The target is a cytoplasmic protein from Ectobacillus.

Target sequence: MNQEQYRIINMQMKHEEHQVMKEIGLLLQELQNVTTQKERELYRLTSRSRMLQTGADVAGGILSLHTFAPDRLKEYDKRILKIREFIQKNETILQQIREKQKVVQGLFVEQVREHEREMTKKEERHLLDFKMCLAVAK

Starting minibinder sequence: MSKEELRQMLLKLIDRILDAFVMMWNHDIQDKELRKKLIALFFKILNIIMKIDDFTPEELEEKYKEFKKEVEELEKEVEKLIKEKQ

Here is the predicted structure of the unmutated complex.
Amino acid sequence: MNQEQYRIINMQMKHEEHQVMKEIGLLLQELQNVTTQKERELYRLTSRSRMLQTGADVAGGILSLHTFAPDRLKEYDKRILKIREFIQKNETILQQIREKQKVVQGLFVEQVREHEREMTKKEERHLLDFKMCLAVAK
Amino acid sequence: MSKEELRQMLLKLIDRILDAFVMMWNHDIQDKELRKKLIALFFKILNIIMKIDDFTPEELEEKYKEFKKEVEELEKEVEKLIKEKQ
């Protein structure tokens, strides 16, 4: 078994794992950003200080709030749902990479053990041949 | 097609073989002959990747096509065994 073979596959799989973890990190950051934006929009829509700013324009201010609130909140919710779906997809990919890492480790361990058995058989044969030579030499 | 692109294509075949191992594990498939074929192909492709500088891009493309067909055949065998177990 060539140690370089293991190194190549292990480095490739670690690279893929790192890339997926980085993507999950970016998605989690975006989820936090969008969630914060939604909280700011909700606070703005429910703020008493905005209603109190224009006593004479209360009807105008209320109408503006009613016009924008449902569409903006729905849009934030759609973005949050989509981001969570991408996070879940990447977490599934990450688990698959880790399962494959276990398969690779098992294959190389098995190959090393088979090589050791082959070397042991050769040493036993060589020792037997040597003993046969000694017996003949009398 | 460049040697690096062909190298990545060969690594994708390795990934498909690993998928097949994972599928066999997850469905508790214990076919010793199929397992031996997957192991042999896994190391055969890996050996070509190790020796990639010894081949022209044309030779690598030919080897890729042969390996891809072998991988597809083994994937079908795995799928067949999964259906039989259900």

All structures and binding effects described here are computational predictions, and none has been measured.

## Variant 1: L11F, D15S, F21L

The mutations L11F, D15S and F21L, all in the binder's first helix, are together computed to be favorable relative to the starting design. Where L11 touches target Q12, the larger F11 also reaches I9. S15 replaces a salt bridge to target K100 with a hydrogen bond and removes a negative charge from beside target E16. L21 keeps target V103 but lets go of L107.

Added nonpolar contact and reduced repulsion may both help, although the mutations cannot be credited separately. All three are carried forward, and this variant becomes the incumbent, the best design so far.

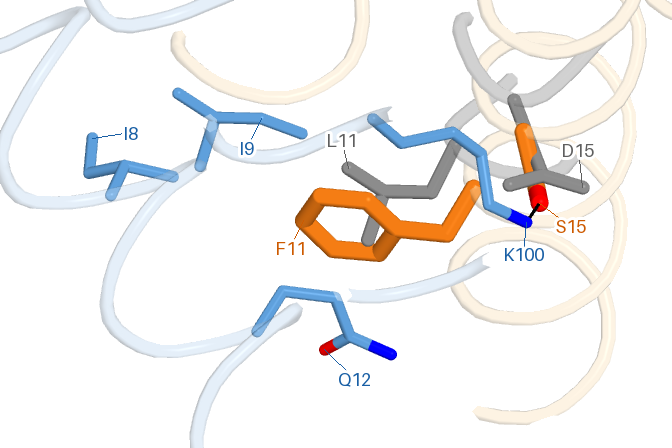
L11F and D15S beside target I8, I9, Q12 and K100, with old side chains in gray, new ones in orange and target residues in blue. Each close-up shows one of several predicted models, with close polar atoms joined by dashes; the discussion ignores those that don't recur across predictions.

## Variant 2: Q8L, F11S, D19Y

With Q8L, F11S and D19Y in the first helix, predicted affinity falls steeply. In the incumbent, binder Q8 grazes target Q12, F11 rests against I9 and Q12, and D19 pairs with target K100. The variant cannot be placed reliably on the target, so its new contacts are unknown. Losing an aromatic ring and a charge pair together is a plausible cause, and the mutations are dropped.

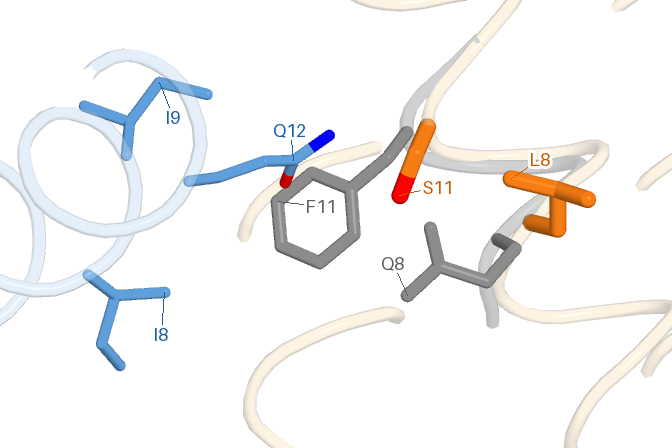
F11S and Q8L, shown with target I8, I9 and Q12.

## Variant 3: L18R

The single mutation L18R, in the first helix, scores far below the incumbent. Leucine lies against target V103, V104 and K100, whereas arginine forms a salt bridge with target E91 in a different binding pose. The original site probably cannot accommodate a positive charge between valines and a lysine, and the new pairing does not appear to compensate. L18 stays.

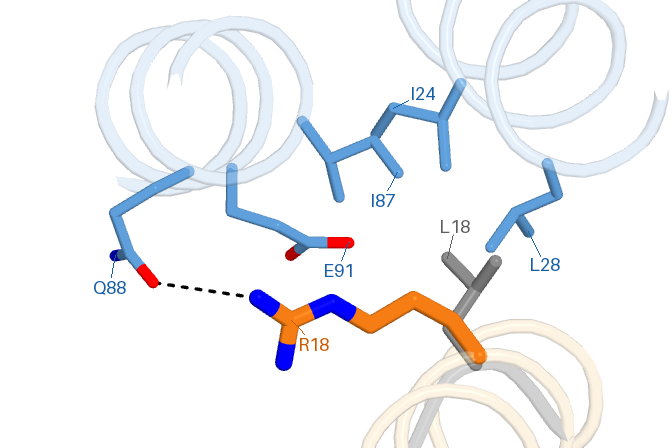
L18R, with the old binder laid onto the new pose, near target I24, L28, I87, Q88 and E91.

## Variant 4: I39K

Predicted affinity rises with I39K, in the binder's second helix. Isoleucine touches target L107; lysine preserves that contact and adds salt bridges to target E110 and E114. Nearby, binder L21 regains L107, and F42 settles against target V104 and F108.

Lysine seems well suited to this boundary between nonpolar and acidic surface, since its methylene groups can cover the leucine while its amino group reaches the glutamates. The variant becomes the new incumbent.

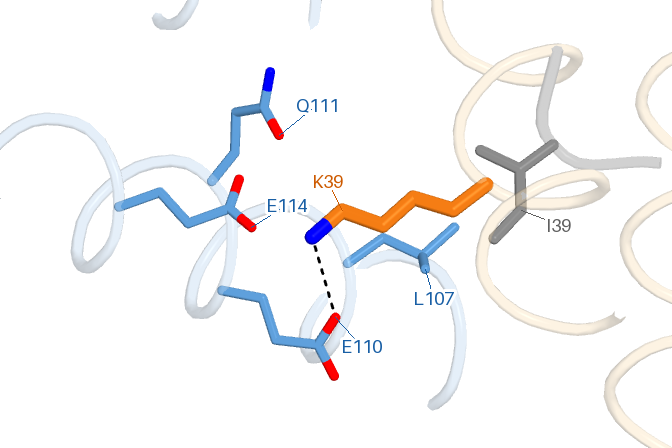
I39K among target L107, E110, Q111 and E114.

## Variant 5: F11M, I14E, D19M

The first-helix combination F11M, I14E and D19M is expected to reduce affinity. M11 retains target Q12 but loses the ring's contacts with I8 and I9. E14, like the isoleucine before it, only skims the target, yet it brings a charge close to nonpolar I9. M19 lies along target Q96 and K100 without the former salt bridge. Poorer nonpolar coverage and the lost charge pair could each contribute, and the incumbent stands.

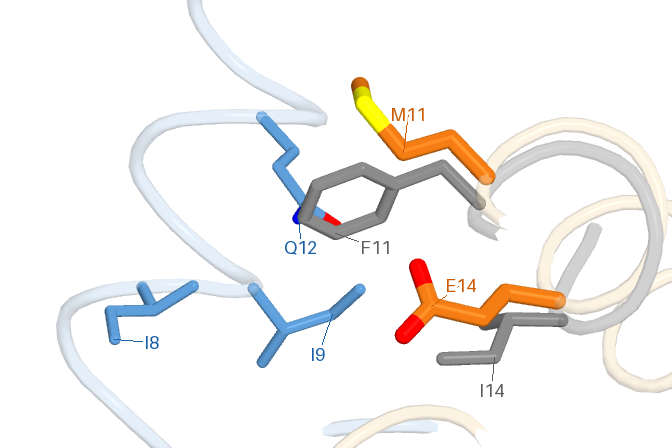
F11M and I14E opposite target I8, I9 and Q12.

## Variant 6: F42L, F43Y, M50R

Introducing F42L, F43Y and M50R into the second helix leaves predicted affinity about the same. F42 fits against target V104, L107 and F108, while the smaller L42 makes only glancing contacts. Position 43 leaves target L107, F108 and Q111, and as tyrosine it hydrogen-bonds to the backbone of target M1 and, through its own backbone, to Q5. R50 keeps target E4 and I8 but loses M1 and Q5. New polar contacts may offset the lost nonpolar ones, but the set is not adopted.

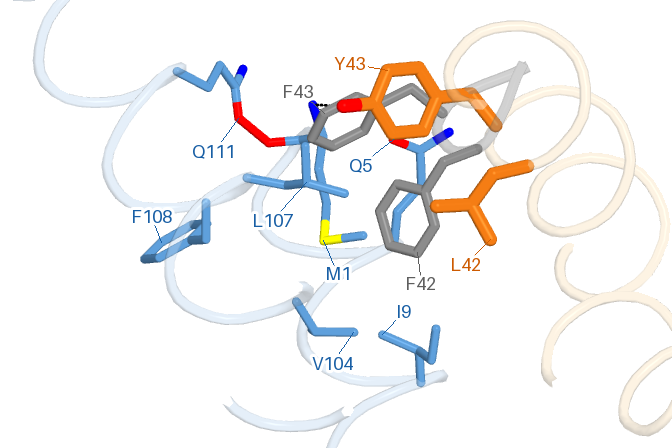
F43Y and F42L with target M1, Q5, I9, V104, L107, F108 and Q111.

## Variant 7: L18Q

L18Q is computed to be strongly unfavorable. The incumbent's leucine nestles among target M13, K100, V103 and V104, and glutamine holds on to only K100 and V104. The side chains are broadly similar in size, so polarity is the likely problem: an amide sheds water on entering this site and finds little to hydrogen-bond with. Leucine is retained.

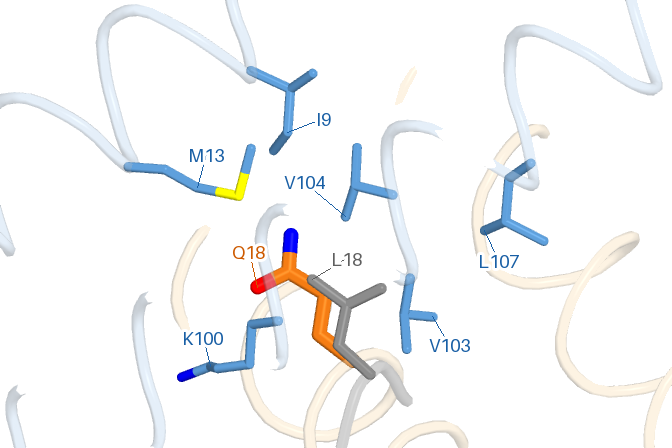
L18Q surrounded by target I9, M13, K100, V103, V104 and L107.

## Variant 8: N26Y

N26Y, toward the end of the first helix, scores about level with the incumbent. Asparagine only brushes target E99, and tyrosine finds no lasting partner. An aromatic ring presumably adds little when it has no surface to lie against, and the mutation is not kept.

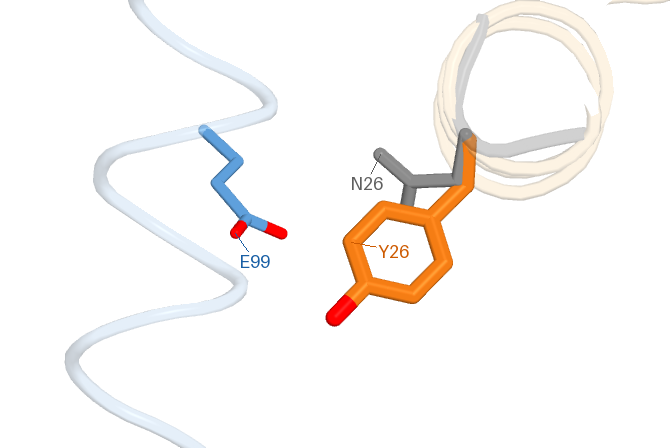
N26Y, shown with target E99.

## Variant 9: M50L

The second-helix mutation M50L is computed to be roughly neutral. Methionine spans target M1, E4, Q5 and I8, whereas leucine touches just E4 and I8. Target I8 also gains binder L46 and I49 as neighbors while losing F11. This end of the interface seems able to redistribute its contacts at little cost. The incumbent keeps M50.

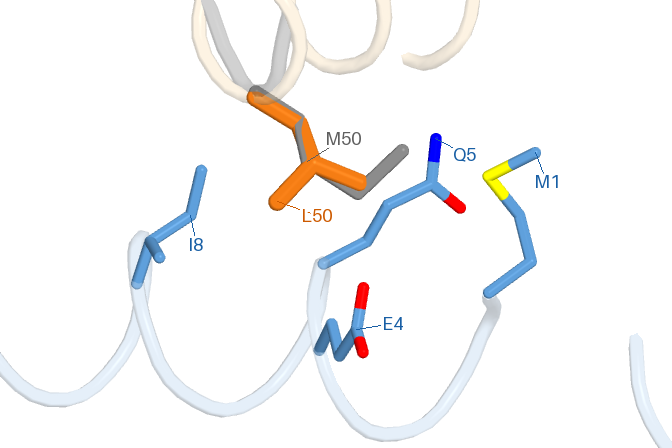
M50L next to target M1, E4, Q5 and I8.

## Variant 10: Q8L, S15Q, K39H

Predicted affinity falls when Q8L, S15Q and K39H are combined. L8 makes no persistent contact, and Q15 hydrogen-bonds to target K100 as serine does. The larger change is at binder position 39, where histidine hydrogen-bonds to target Q111 and the backbone of L107 but forfeits the salt bridges to E110 and E114. Binder R35 also loses its pairing with E110.

Histidine is mostly uncharged at neutral pH, so a poorer match to the acidic patch is a reasonable inference, although it is not tested alone. The incumbent is unchanged.

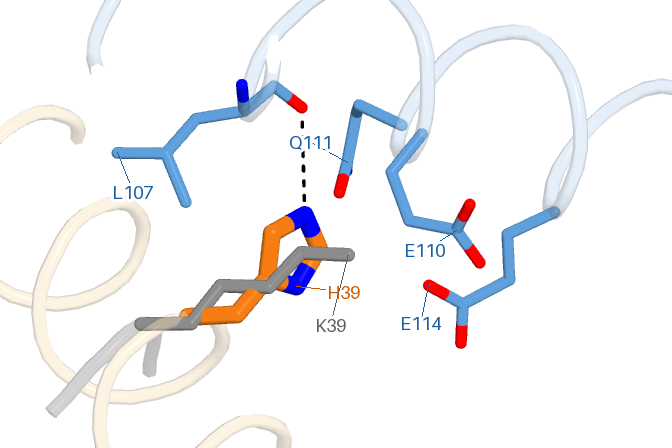
K39H facing target L107, E110, Q111 and E114.

## Variant 11: N26D

N26D has no appreciable effect on predicted affinity. It replaces asparagine's faint contact with target E99 by a negative charge near that glutamate. Repulsion might be expected, but water probably screens it at this peripheral position. N26 remains.

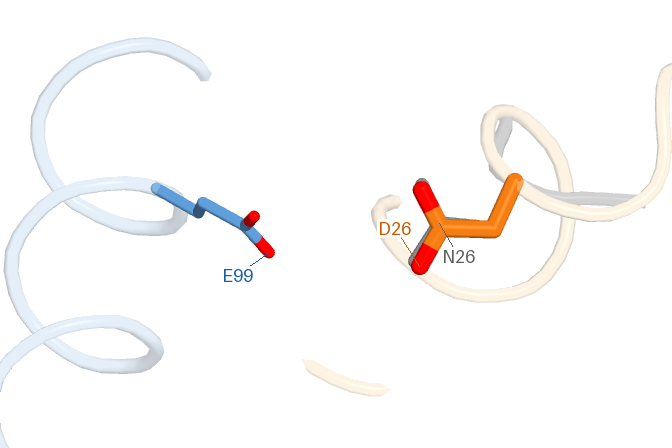
N26D in relation to target E99.

## Variant 12: F11D, L46I, M50Y

The variant carrying F11D, L46I and M50Y scores below the incumbent. D11 loses target I8 and I9 and scarcely reaches Q12. On the second helix, I46 keeps target Q5 and I9 but not F108, while Y50 keeps target E4 and Q5 but not M1 or I8. Each mutation gives up nonpolar contact, so any of them may share in the decline. None is carried forward.

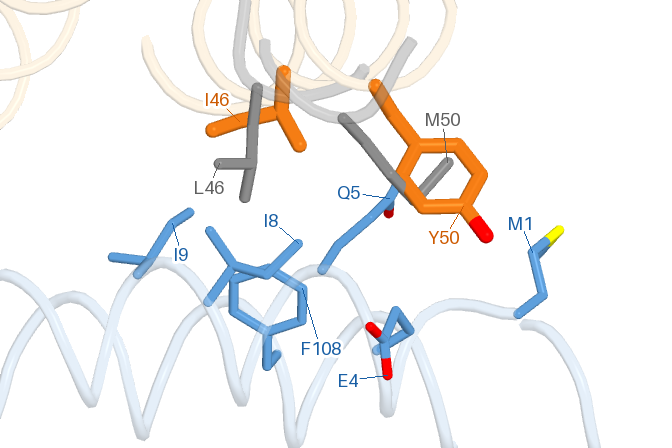
M50Y and L46I alongside target M1, E4, Q5, I8, I9 and F108.

## Variant 13: L18M

L18M is expected to reduce affinity. Methionine preserves leucine's contacts with target M13, K100 and V104 but misses V103, which binder V22 now touches. The predicted penalty is smaller than for glutamine or arginine. This ordering suggests that the site chiefly needs a nonpolar side chain, and that branched leucine fills it better than a flexible, unbranched one. L18 is kept.

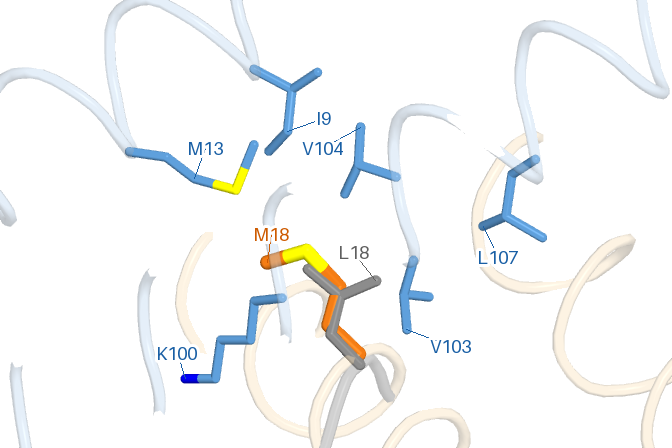
L18M amid target I9, M13, K100, V103, V104 and L107.

## Variant 14: F11S

On its own, F11S is computed to be unfavorable. Phenylalanine covers target I8, I9 and Q12, while serine has no stable contact. The effect spreads: binder L18 loses target M13 and V103, and binder F42 loses V104. The ring therefore appears both to bury surface and to help seat the neighboring side chains, and it stays.

The decline is smaller than in variant 2, which suggests that Q8L, D19Y or both add to the penalty there.

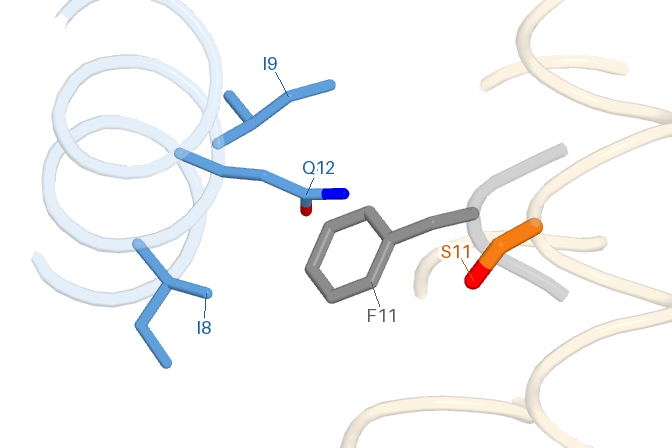
F11S across from target I8, I9 and Q12.

## Variant 15: K39Y, F42A, F43L

Predicted affinity falls sharply with K39Y, F42A and F43L in the second helix. Y39 still touches target L107 and hydrogen-bonds to the backbone of M1, but the salt bridges to E110 and E114 disappear. A42 no longer reaches the target, and L43 exchanges target L107, F108 and Q111 for M1. Stripping away the charge and both rings probably leaves this helix with little hold on the surface around L107. The variant is set aside.

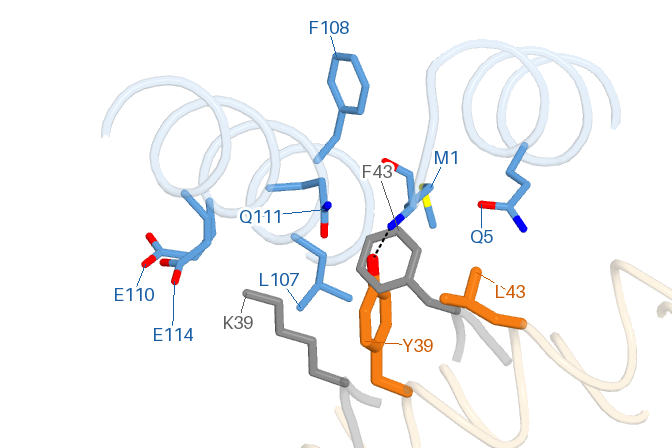
K39Y and F43L with target M1, Q5, L107, F108, E110, Q111 and E114.

## Variant 16: K39L, F42M, N47V

Together, K39L, F42M and N47V score below the incumbent. L39 maintains contact with target L107 but cannot pair with the glutamates. M42 makes only light contacts in place of the ring's fit against target V104, L107 and F108, and V47 loses asparagine's marginal approach to target M1 and Q5. The result agrees with the advantage of lysine over isoleucine in variant 4, though the other mutations may contribute. The incumbent holds.

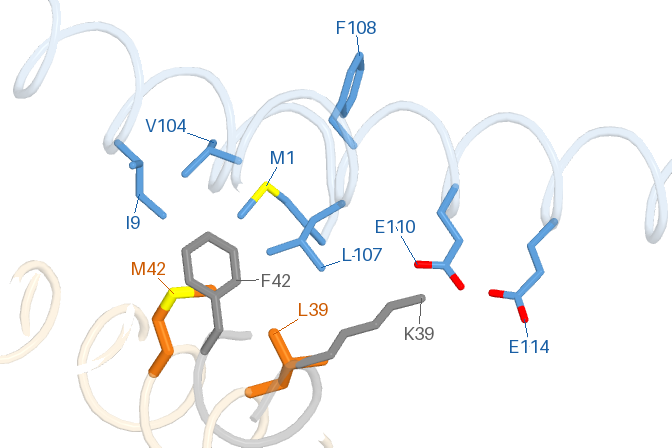
F42M and K39L near target M1, I9, V104, L107, F108, E110 and E114.

## Variant 17: R35H

With R35H in the second helix, predicted affinity is essentially unchanged. Arginine's salt bridge to target E110 becomes a hydrogen bond from histidine. A polar contact may suffice here because binder K39 already supplies a positive charge to the same glutamate. The mutation is not adopted.

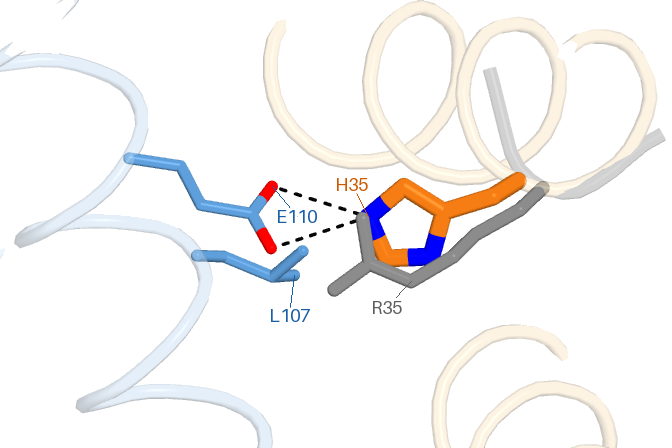
R35H beside target L107 and E110.

## Variant 18: D19E

D19E, in the first helix, scores on a par with the incumbent. Aspartate forms a salt bridge with target K100, while the longer glutamate rests against that lysine without one. The precise pairing thus seems dispensable, at least while a negative charge remains nearby. D19 stays in place.

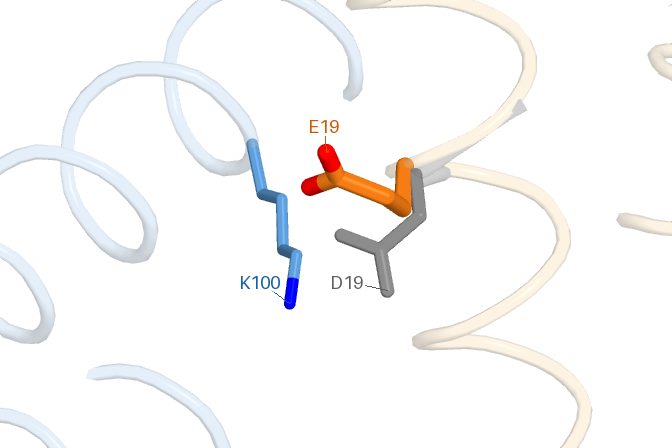
D19E next to target K100.

## Variant 19: F11D, F43W, K51Q

The combination F11D, F43W and K51Q is expected to reduce affinity greatly. D11 gives up target I8 and I9 and only grazes Q12. W43 meets the same target residues as phenylalanine, namely L107, F108 and Q111, and binder position 51 has no regular partner in either form. Elsewhere, binder L18 loses target M13 and V103, and L21 loses L107.

Replacing the ring at position 11 with a carboxylate is a likely contributor, but the contacts do not explain why the penalty exceeds that of variant 12. The mutations are discarded.

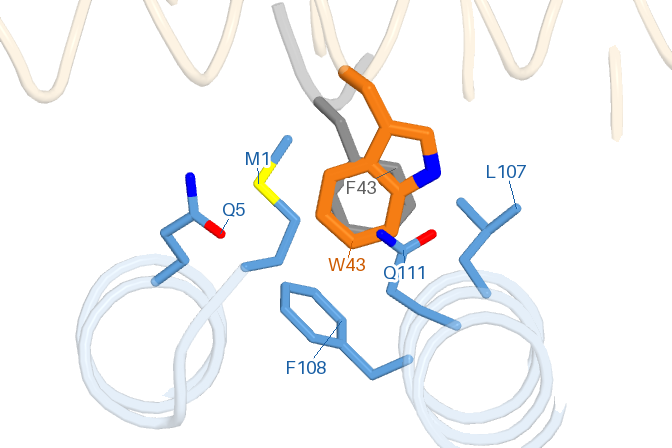
F43W with target M1, Q5, L107, F108 and Q111.

## The resulting design

The best design overall is variant 4, which carries L11F, D15S, F21L and I39K. It scores far above the starting design, and its interface is predicted with confidence.

Final minibinder sequence: MSKEELRQMLFKLISRILDALVMMWNHDIQDKELRKKLKALFFKILNIIMKIDDFTPEELEEKYKEFKKEVEELEKEVEKLIKEKQ

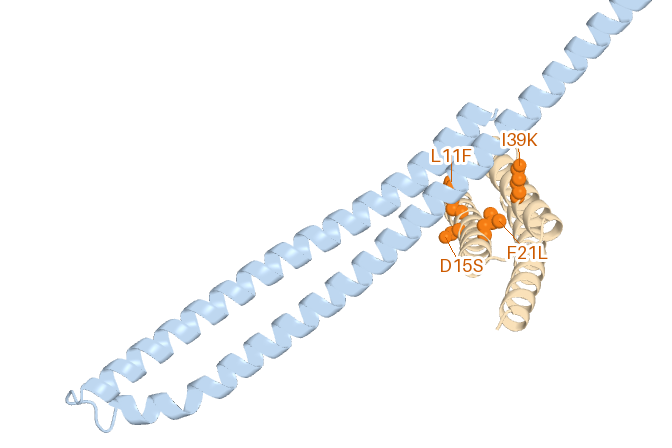
The whole final complex, with the target in pale blue, the binder in pale orange and the side chains that differ from the start as orange spheres.

## What this target wants from a binder

The predictions favor a nonpolar face built from two binder helices. The clearest preferences are for leucine at position 18, against target M13, K100, V103 and V104, and for phenylalanine at position 11, over target I8, I9 and Q12. Binder L21, F42, F43 and L46 extend this face across target L107 and F108. Bulky nonpolar side chains appear suitable there, although these positions are only ever mutated in combination.

Beside that face, the predictions favor lysine at binder position 39, where it can both cover target L107 and pair with E110 and E114. Target K100 is met by a neutral hydrogen-bonding residue at position 15 and an acidic one at position 19, with aspartate and glutamate scoring alike. Binder positions 26, 35 and 50 tolerate the single mutations tried but gain nothing from them.

The changes to avoid, according to the predictions, are a polar or charged residue at position 18, where even methionine falls short, a small polar or acidic residue at position 11, and loss of the positive charge at position 39, especially along with the rings at positions 42 and 43.